# Fitting a nanobody to the loops of a copper-binding protein

The surface this nanobody covers on its target, a copper-binding protein, is made mostly of loops. It carries several acidic side chains, mixed with glycines, leucines and an arginine.

Target sequence: MKLRYSFCVSLLVCLLASQWVAADDITRRATRLEPLELNAADGFSIKRYELEAGVYYRWRIQSDGLEEYKLLAPDFFRESWIDQVVVEGLEVKPMGLHAVEFDRSGQMDVWFVTIRPGTYPFYIEGLERQGFSGEFVVK

Starting nanobody: EVQLVESGGGLVQPGGSLRLSCAASGGANVLKKMGWFRQAPGKEREFVAAIIPFDGVTAYADSVKGRFTISADNSKNTAYLQMNSLKPEDTAVYYCAKIKKYGRRDWGQGTLVTVSS

This is the structural model for those sequences.
């Protein structure tokens, strides 16, 4: 009887320990997406990202500072776990993400895990027809 | 509601300089974000430079970086565009504008800059 409880407890502890090791390494294993450039003359530098569900990504977004850019991806943000937004080395840990806005030149890194396969638009509000419309394709 | 009046345009030889002014009046909070745009004959209106006058943050189109400087004098509600090392390709009607969300603008009337030898 004591041996059966000891075996079950050791197996559970091993499973919990491997979960913790995996969590500690998640940011080192992030797939870094090609940066998205916001350019007033050219629009988005990239209009399509091909992603895998359950993969941890870093999405770097960079603004030229000319327009006021409000980036929206409401369905994508709703279907993703947003781990953090990083601005100038400062980490924001949100419960969710509605938008990111650039009033000036600068960079934001959005770190996320996609959950559900699908096609999800991302765009600059009010500038969709000026080349600021794209999509994530999650498989 | 916001009135913007450009001045300082003219004829200049290549390599020359001009300084444009944009005097703003009417409406509260006139100078949140201001920009200079230009429209050459047969082309679309394009960004040249932008400024947030409150903290002096600026941005420039690649074609003018290092040659043009945007600035503002908040006490005069005026934005400026110093244009140096002018090229024939800089020939355009130059507009100042209040830059608003969703790509909206309040425009000035424009001032002609001609760069020719």
């Amino acid at each position: 009887m004591k041996l059966r409880y000891s075996f079950c407890v050791s197996l559970l502890v091993c499973l919990l320990a491997s979960q913790w090791v995996a969590a500690d390494d998640i940011t080192r294993r992030a797939t870094r997406l090609e940066p998205l450039e916001l350019n007033a003359a050219d629009g988005f530098s990239i209009k399509r990202y091909e992603l895998e569900a359950g993969v941890y990504y870093r999405w770097r977004i960079q603004s030229d500072g000319l327009e006021e850019y409000k980036l929206l991806a409401p369905d994508f943000f709703r279907e993703s776990w947003i781990d953090q937004v990083v601005v100038e080395g400062l980490e924001v840990k949100p419960m969710g993400l509605h938008a990111v806005e650039f009033d000036r030149s600068g960079q934001m890194d959005v770190w996320f895990v996609t959950i559900r396969p699908g096609t999800y638009p991302f765009y600059i509000e009010g500038l969709e027809r000026q080349g600021f419309s794209g999509e994530f394709v999650v498989k | 509601e916001v009135q913007l009046v450009e001045s300082g345009g003219g004829l200049v030889q290549p390599g020359g300089s001009l300084r444009l002014s944009c005097a703003a009046s009417g409406g509260a909070n006139v100078l949140k974000k201001m920009g200079w745009f230009r429209q050459a004959p047969g082309k679309e209106r394009e960004f040249v430079a932008a400024i947030i006058p409150f903290d002096g943050v600026t941005a420039y189109a690649d074609s003018v970086k290092g040659r043009f400087t945007i600035s503002a004098d908040n006490s005069k509600n005026t934005a400026y565009l110093q244009m140096n090392s002018l090229k024939p390709e800089d020939t355009a009607v130059y507009y100042c504008a209040k830059i608003k969300k969703y790509g909206r603008r309040d425009w000035g009337q424009g001032t002609l800059v001609t760069v020719s030898s």

All structures and changes in binding described here come from computer prediction, not from experiment. Each round makes one substitution in the parent sequence, the best design up to that point. Residues are numbered sequentially along each chain, not by an antibody scheme.

## K33S

What happens when the binder's Lys33, in CDR1, shrinks to serine? Predicted binding is severely impaired. The lysine hydrogen-bonds to the target backbone at Gly65, Leu66, Glu67 and Asp103 and rests against Glu68. Serine is probably too short to bridge these loops, and the variant has no reliable modelled pose.

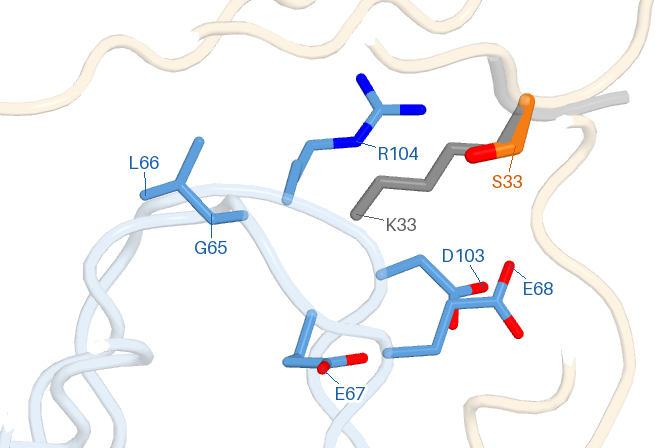
K33S laid onto the parent's pose near target Gly65 to Glu68, Asp103 and Arg104, with the old side chain gray, the new one orange and target residues blue. In every panel, a dashed line is a polar contact in that particular model; a bond that most other predictions lack is treated as absent in the text.

## Y102F

Can the binder's Tyr102, in CDR3, give way to phenylalanine? This substitution is predicted to impair binding greatly. Tyrosine lies against the target's Glu125, whereas the variant cannot be placed with confidence. Only a hydroxyl is removed, which suggests that a polar tip matters beside this acidic residue.

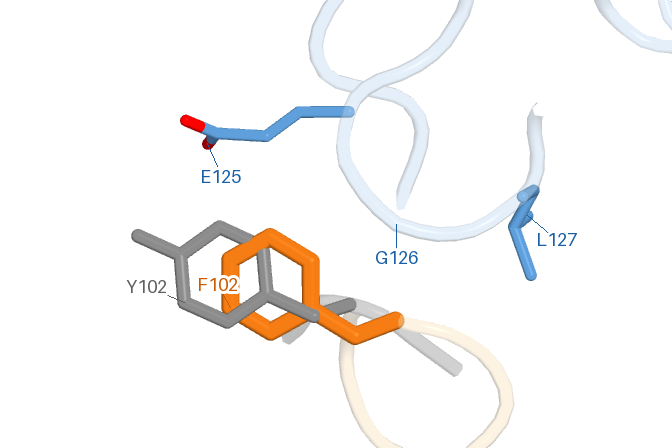
Y102F beside target Glu125, Gly126 and Leu127.

## Y102R

How does arginine fare at the same position? It is predicted to improve binding, and Y102R enters the parent sequence. Arginine keeps the contact with the target's Glu125 and also reaches Gly126. Its long, positively charged side chain plausibly suits the nearby carboxylate better than a neutral ring does.

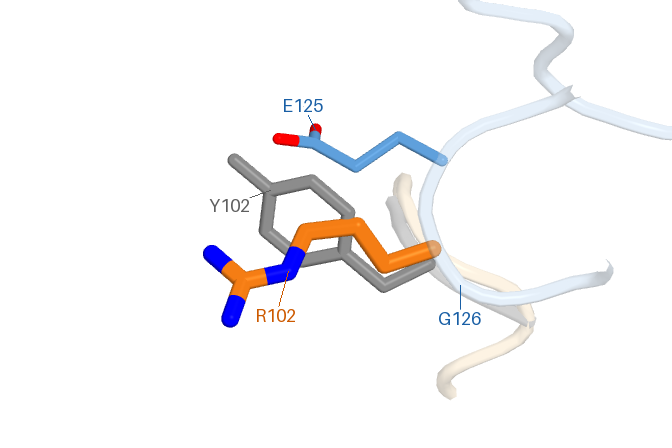
Y102R beside target Glu125 and Gly126.

## D55Y

What if tyrosine replaces the binder's Asp55, in CDR2? Modelled binding suffers badly. The aspartate forms a salt bridge with the target's Arg104, while the tyrosine variant finds no dependable pose. Either the lost charge or the added bulk could be responsible.

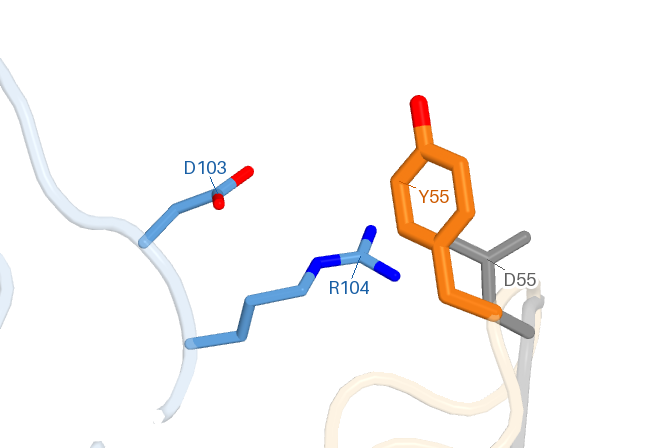
D55Y laid onto the parent's pose, with target Asp103 and Arg104.

## R105S

Can serine stand in for the binder's Arg105, in CDR3? The prediction is a large impairment of binding. Arginine makes a salt bridge with the target's Glu67, which a short, neutral serine cannot reproduce. That loss may be why the nanobody's placement becomes uncertain.

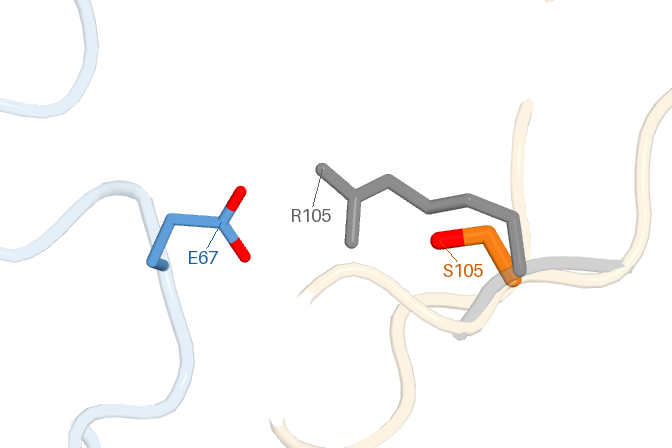
R105S laid onto the parent's pose, with target Glu67.

## R105K

And what does lysine do there? Predicted binding improves, so the parent sequence now carries Y102R+R105K. Lysine keeps the salt bridge to the target's Glu67, consistent with a need for positive charge. Since arginine makes the same pairing, the contacts do not explain lysine's advantage.

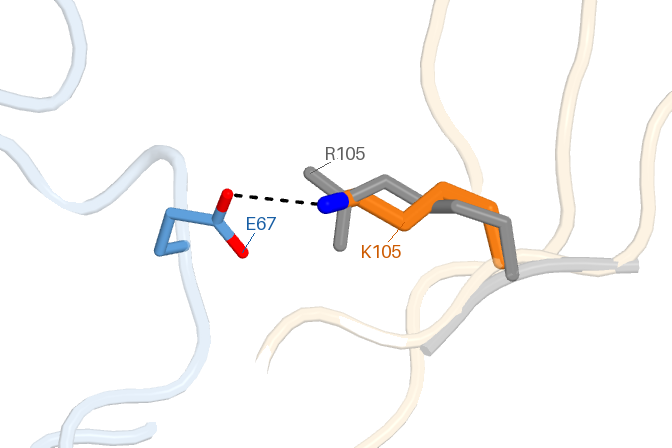
R105K beside target Glu67.

## D55A

What follows when the binder's Asp55 is trimmed to alanine? Binding is predicted to be heavily impaired. The acidic partner for the target's Arg104 is gone, and no trustworthy pose emerges. Because small alanine and large tyrosine both fare poorly, the missing charge is a likelier cause than crowding.

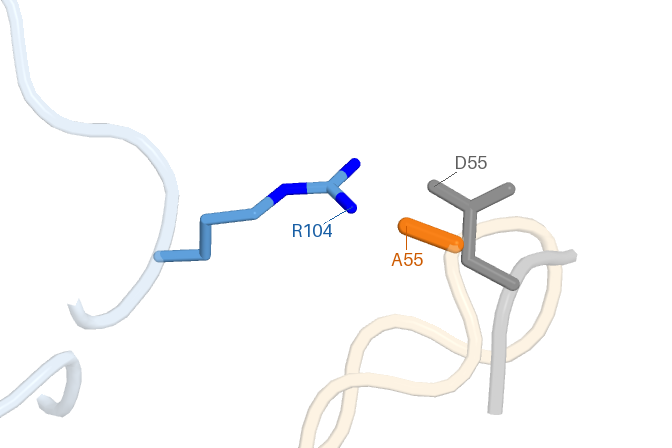
D55A laid onto the parent's pose, with target Arg104.

## I99Y

How does the design respond to tyrosine in place of Ile99, in CDR3? The substitution sharply impairs computed binding. Isoleucine only grazes the target's Leu66, Glu67 and Glu68. Tyrosine hydrogen-bonds to the Leu66 backbone and presses against both glutamates, and the binder's Ile52 gains a contact with target Asp103.

Elsewhere, however, the binder's Lys33 loses its hydrogen bond to Leu66, and its framework residue Phe47 parts from target Ala40 and Glu67. The larger ring seems to gain its contacts at the expense of more valuable ones.

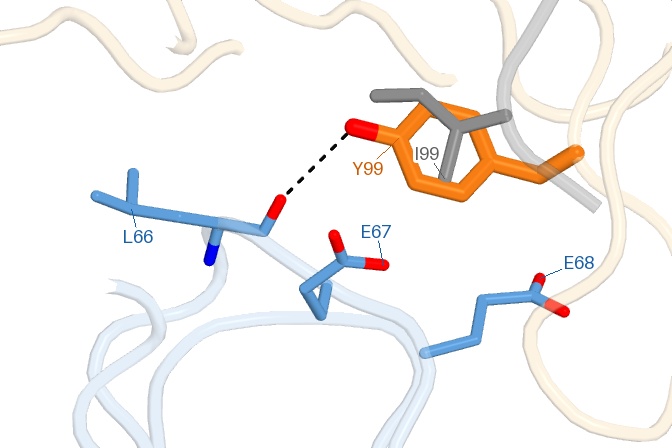
I99Y beside target Leu66, Glu67 and Glu68.

## K101N

What comes of changing the binder's Lys101, in CDR3, to asparagine? A steep drop in binding is predicted. In the parent sequence, this lysine forms a salt bridge with the target's Glu101, on a strand, whereas asparagine merely brushes target Glu68.

The binder's Lys33 also loses its hydrogen bond to Leu66 and its contact with Glu68, and its Ala50 comes away from Leu66. The salt bridge may therefore help hold the wider interface in position.

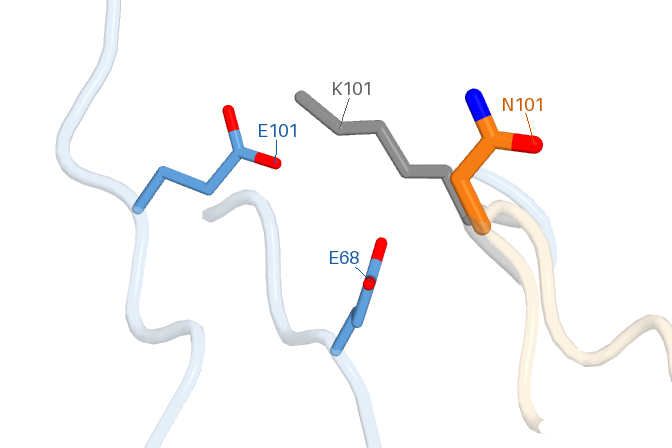
K101N with target Glu68 and Glu101.

## V57W

What does tryptophan do in place of the binder's Val57, in CDR2? It is predicted to impair binding severely. Valine sits against the target's Arg104. Tryptophan retains that contact, extends to target Gly65 and Ser105, and hydrogen-bonds to the serine. The binder also gains a salt bridge from Lys33 to target Glu68 and a contact from Arg102 to target Gly126.

Yet, as with I99Y, Lys33 loses its bond to the Leu66 backbone, and Phe47 leaves Ala40 and Glu67. The repeated pattern suggests that added bulk shifts how the nanobody sits, at a cost the new contacts do not repay.

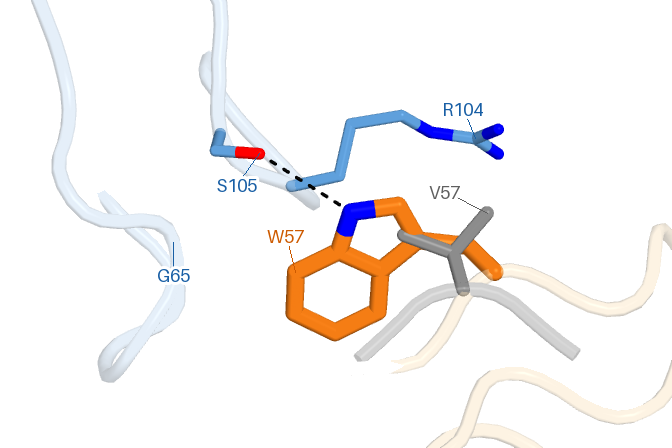
V57W beside target Gly65, Arg104 and Ser105.

## D55E

Does exchanging the binder's Asp55 for glutamate make a difference? Predicted binding is essentially unchanged, and the parent sequence keeps aspartate. Glutamate preserves the salt bridge with the target's Arg104 despite its extra methylene. Taken with alanine and tyrosine, this points to a need for negative charge, with some freedom in length.

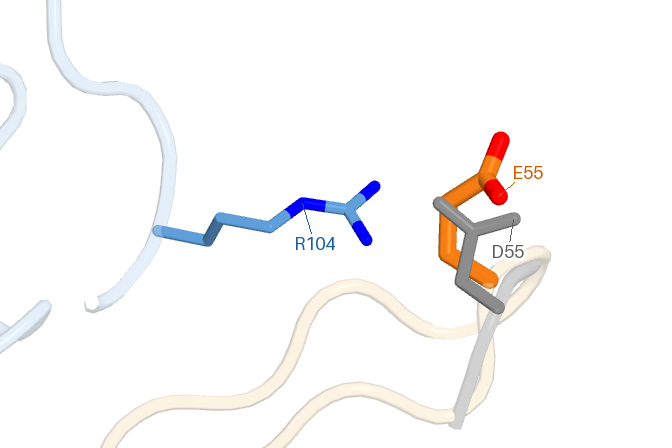
D55E beside target Arg104.

## G103A

What is the effect of turning the binder's Gly103, in CDR3, into alanine? Binding is impaired in the prediction. Glycine makes only glancing contact with the target's Glu67 and Leu127, while alanine settles against Leu127. That contact does not account for the result, though the loop may depend on glycine's backbone flexibility.

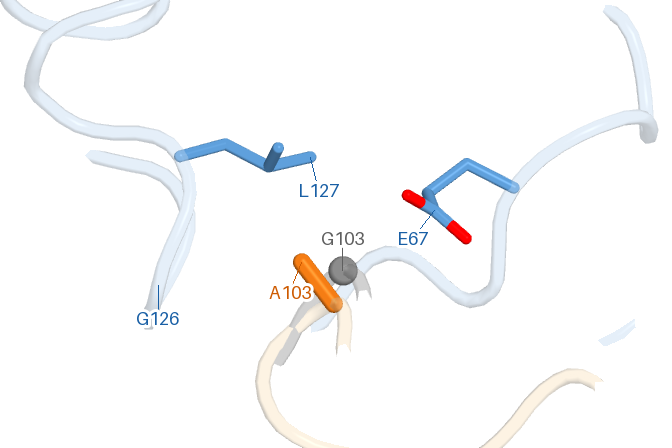
G103A with target Glu67, Gly126 and Leu127.

## K33I

How does isoleucine serve in place of the binder's Lys33? It greatly impairs predicted binding and leaves the pose in doubt. Its branched hydrocarbon side chain cannot donate lysine's hydrogen bonds to the target backbone at Gly65, Leu66, Glu67 and Asp103. Nonpolar bulk appears to be no substitute for them.

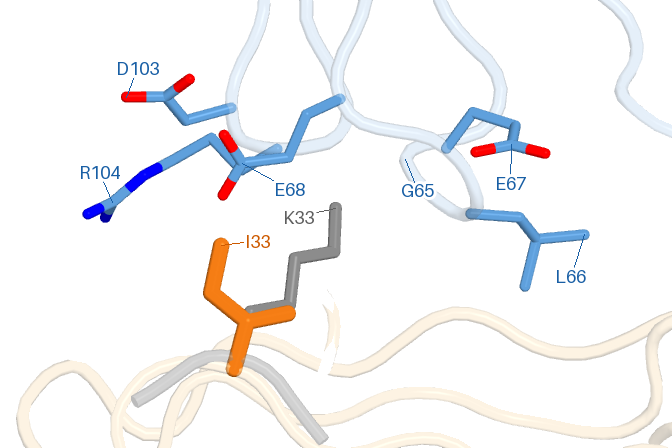
K33I laid onto the parent's pose, with target Gly65 to Glu68, Asp103 and Arg104.

## K33R

What about arginine at that position? It is expected to impair binding, though less drastically than serine or isoleucine. Arginine still touches the target's Glu68 and hydrogen-bonds to the Asp103 backbone, but the bonds to Gly65, Leu66 and Glu67 disappear. Charge alone seems insufficient: lysine's compact ammonium group probably fits among the backbone carbonyls better than a broad, flat guanidinium.

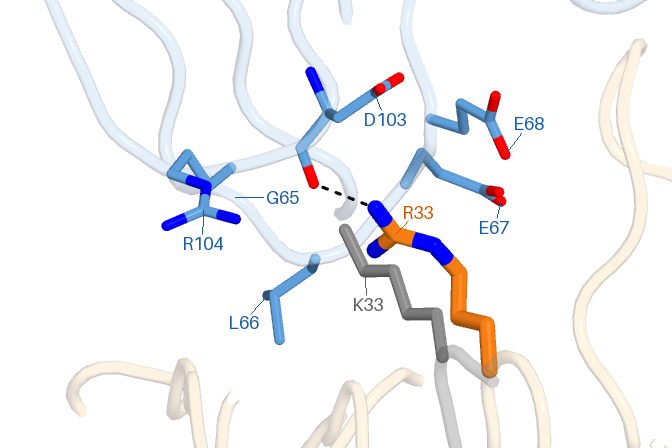
K33R with target Gly65 to Glu68, Asp103 and Arg104.

## R102I

What results when the binder's Arg102 becomes isoleucine? Computed binding is strongly impaired. In the current parent sequence, arginine both lies against the target's Glu125 and forms a salt bridge with it, while the isoleucine variant has no convincing placement. Like phenylalanine, isoleucine lacks the polar tip that this site appears to prefer.

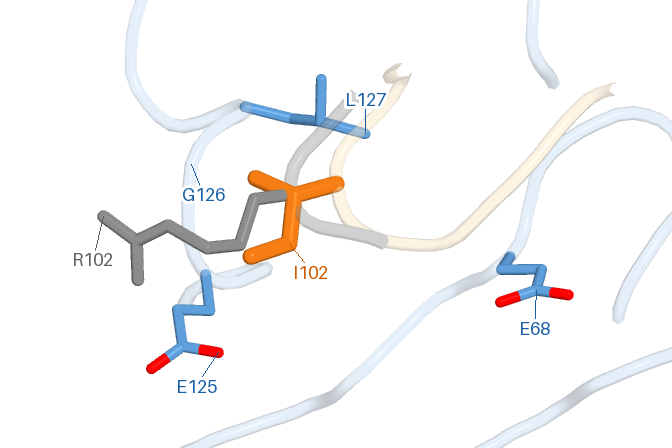
R102I with target Glu68, Glu125, Gly126 and Leu127.

## Y102R+R105K and what the target favors

The best design overall carries Y102R+R105K. It is predicted to bind far better than the starting nanobody, and its interface is modelled with confidence.

Final sequence: EVQLVESGGGLVQPGGSLRLSCAASGGANVLKKMGWFRQAPGKEREFVAAIIPFDGVTAYADSVKGRFTISADNSKNTAYLQMNSLKPEDTAVYYCAKIKKRGRKDWGQGTLVTVSS

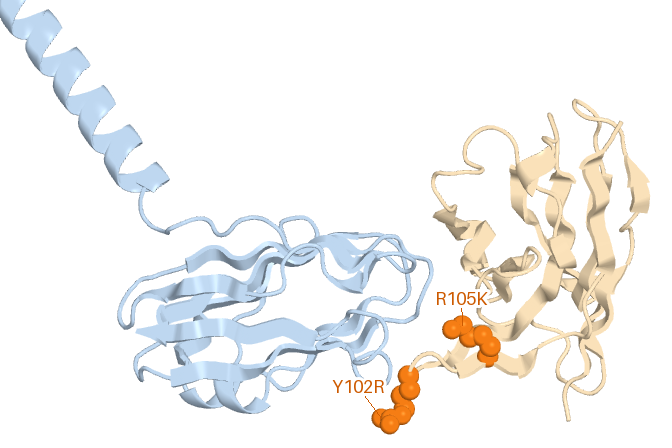
The whole final complex, with the target pale blue, the binder pale orange and the Y102R+R105K side chains as orange spheres.

The predictions favor a lysine at binder position 33, where it ties together the backbones of two target loops, supported by a set of matched charges. In CDR3, these are Lys101 for target Glu101, Arg102 for target Glu125, and lysine in preference to arginine at 105 for target Glu67. In CDR2, either aspartate or glutamate at 55 suits target Arg104.

Nonpolar contacts complete the modelled interface. The binder's Phe47, Ala50 and Ala59 gather around target Leu66, and its Ile52 and Val57 lie against target Arg104, although of these only Val57 is tested by substitution.

The predictions argue against neutralizing any of the paired charges, replacing Lys33, putting a nonpolar side chain at 102 or exchanging Gly103 for alanine. They also disfavor large aromatic rings at 57 and 99, where new contacts come with the loss of existing ones at Lys33 and Phe47.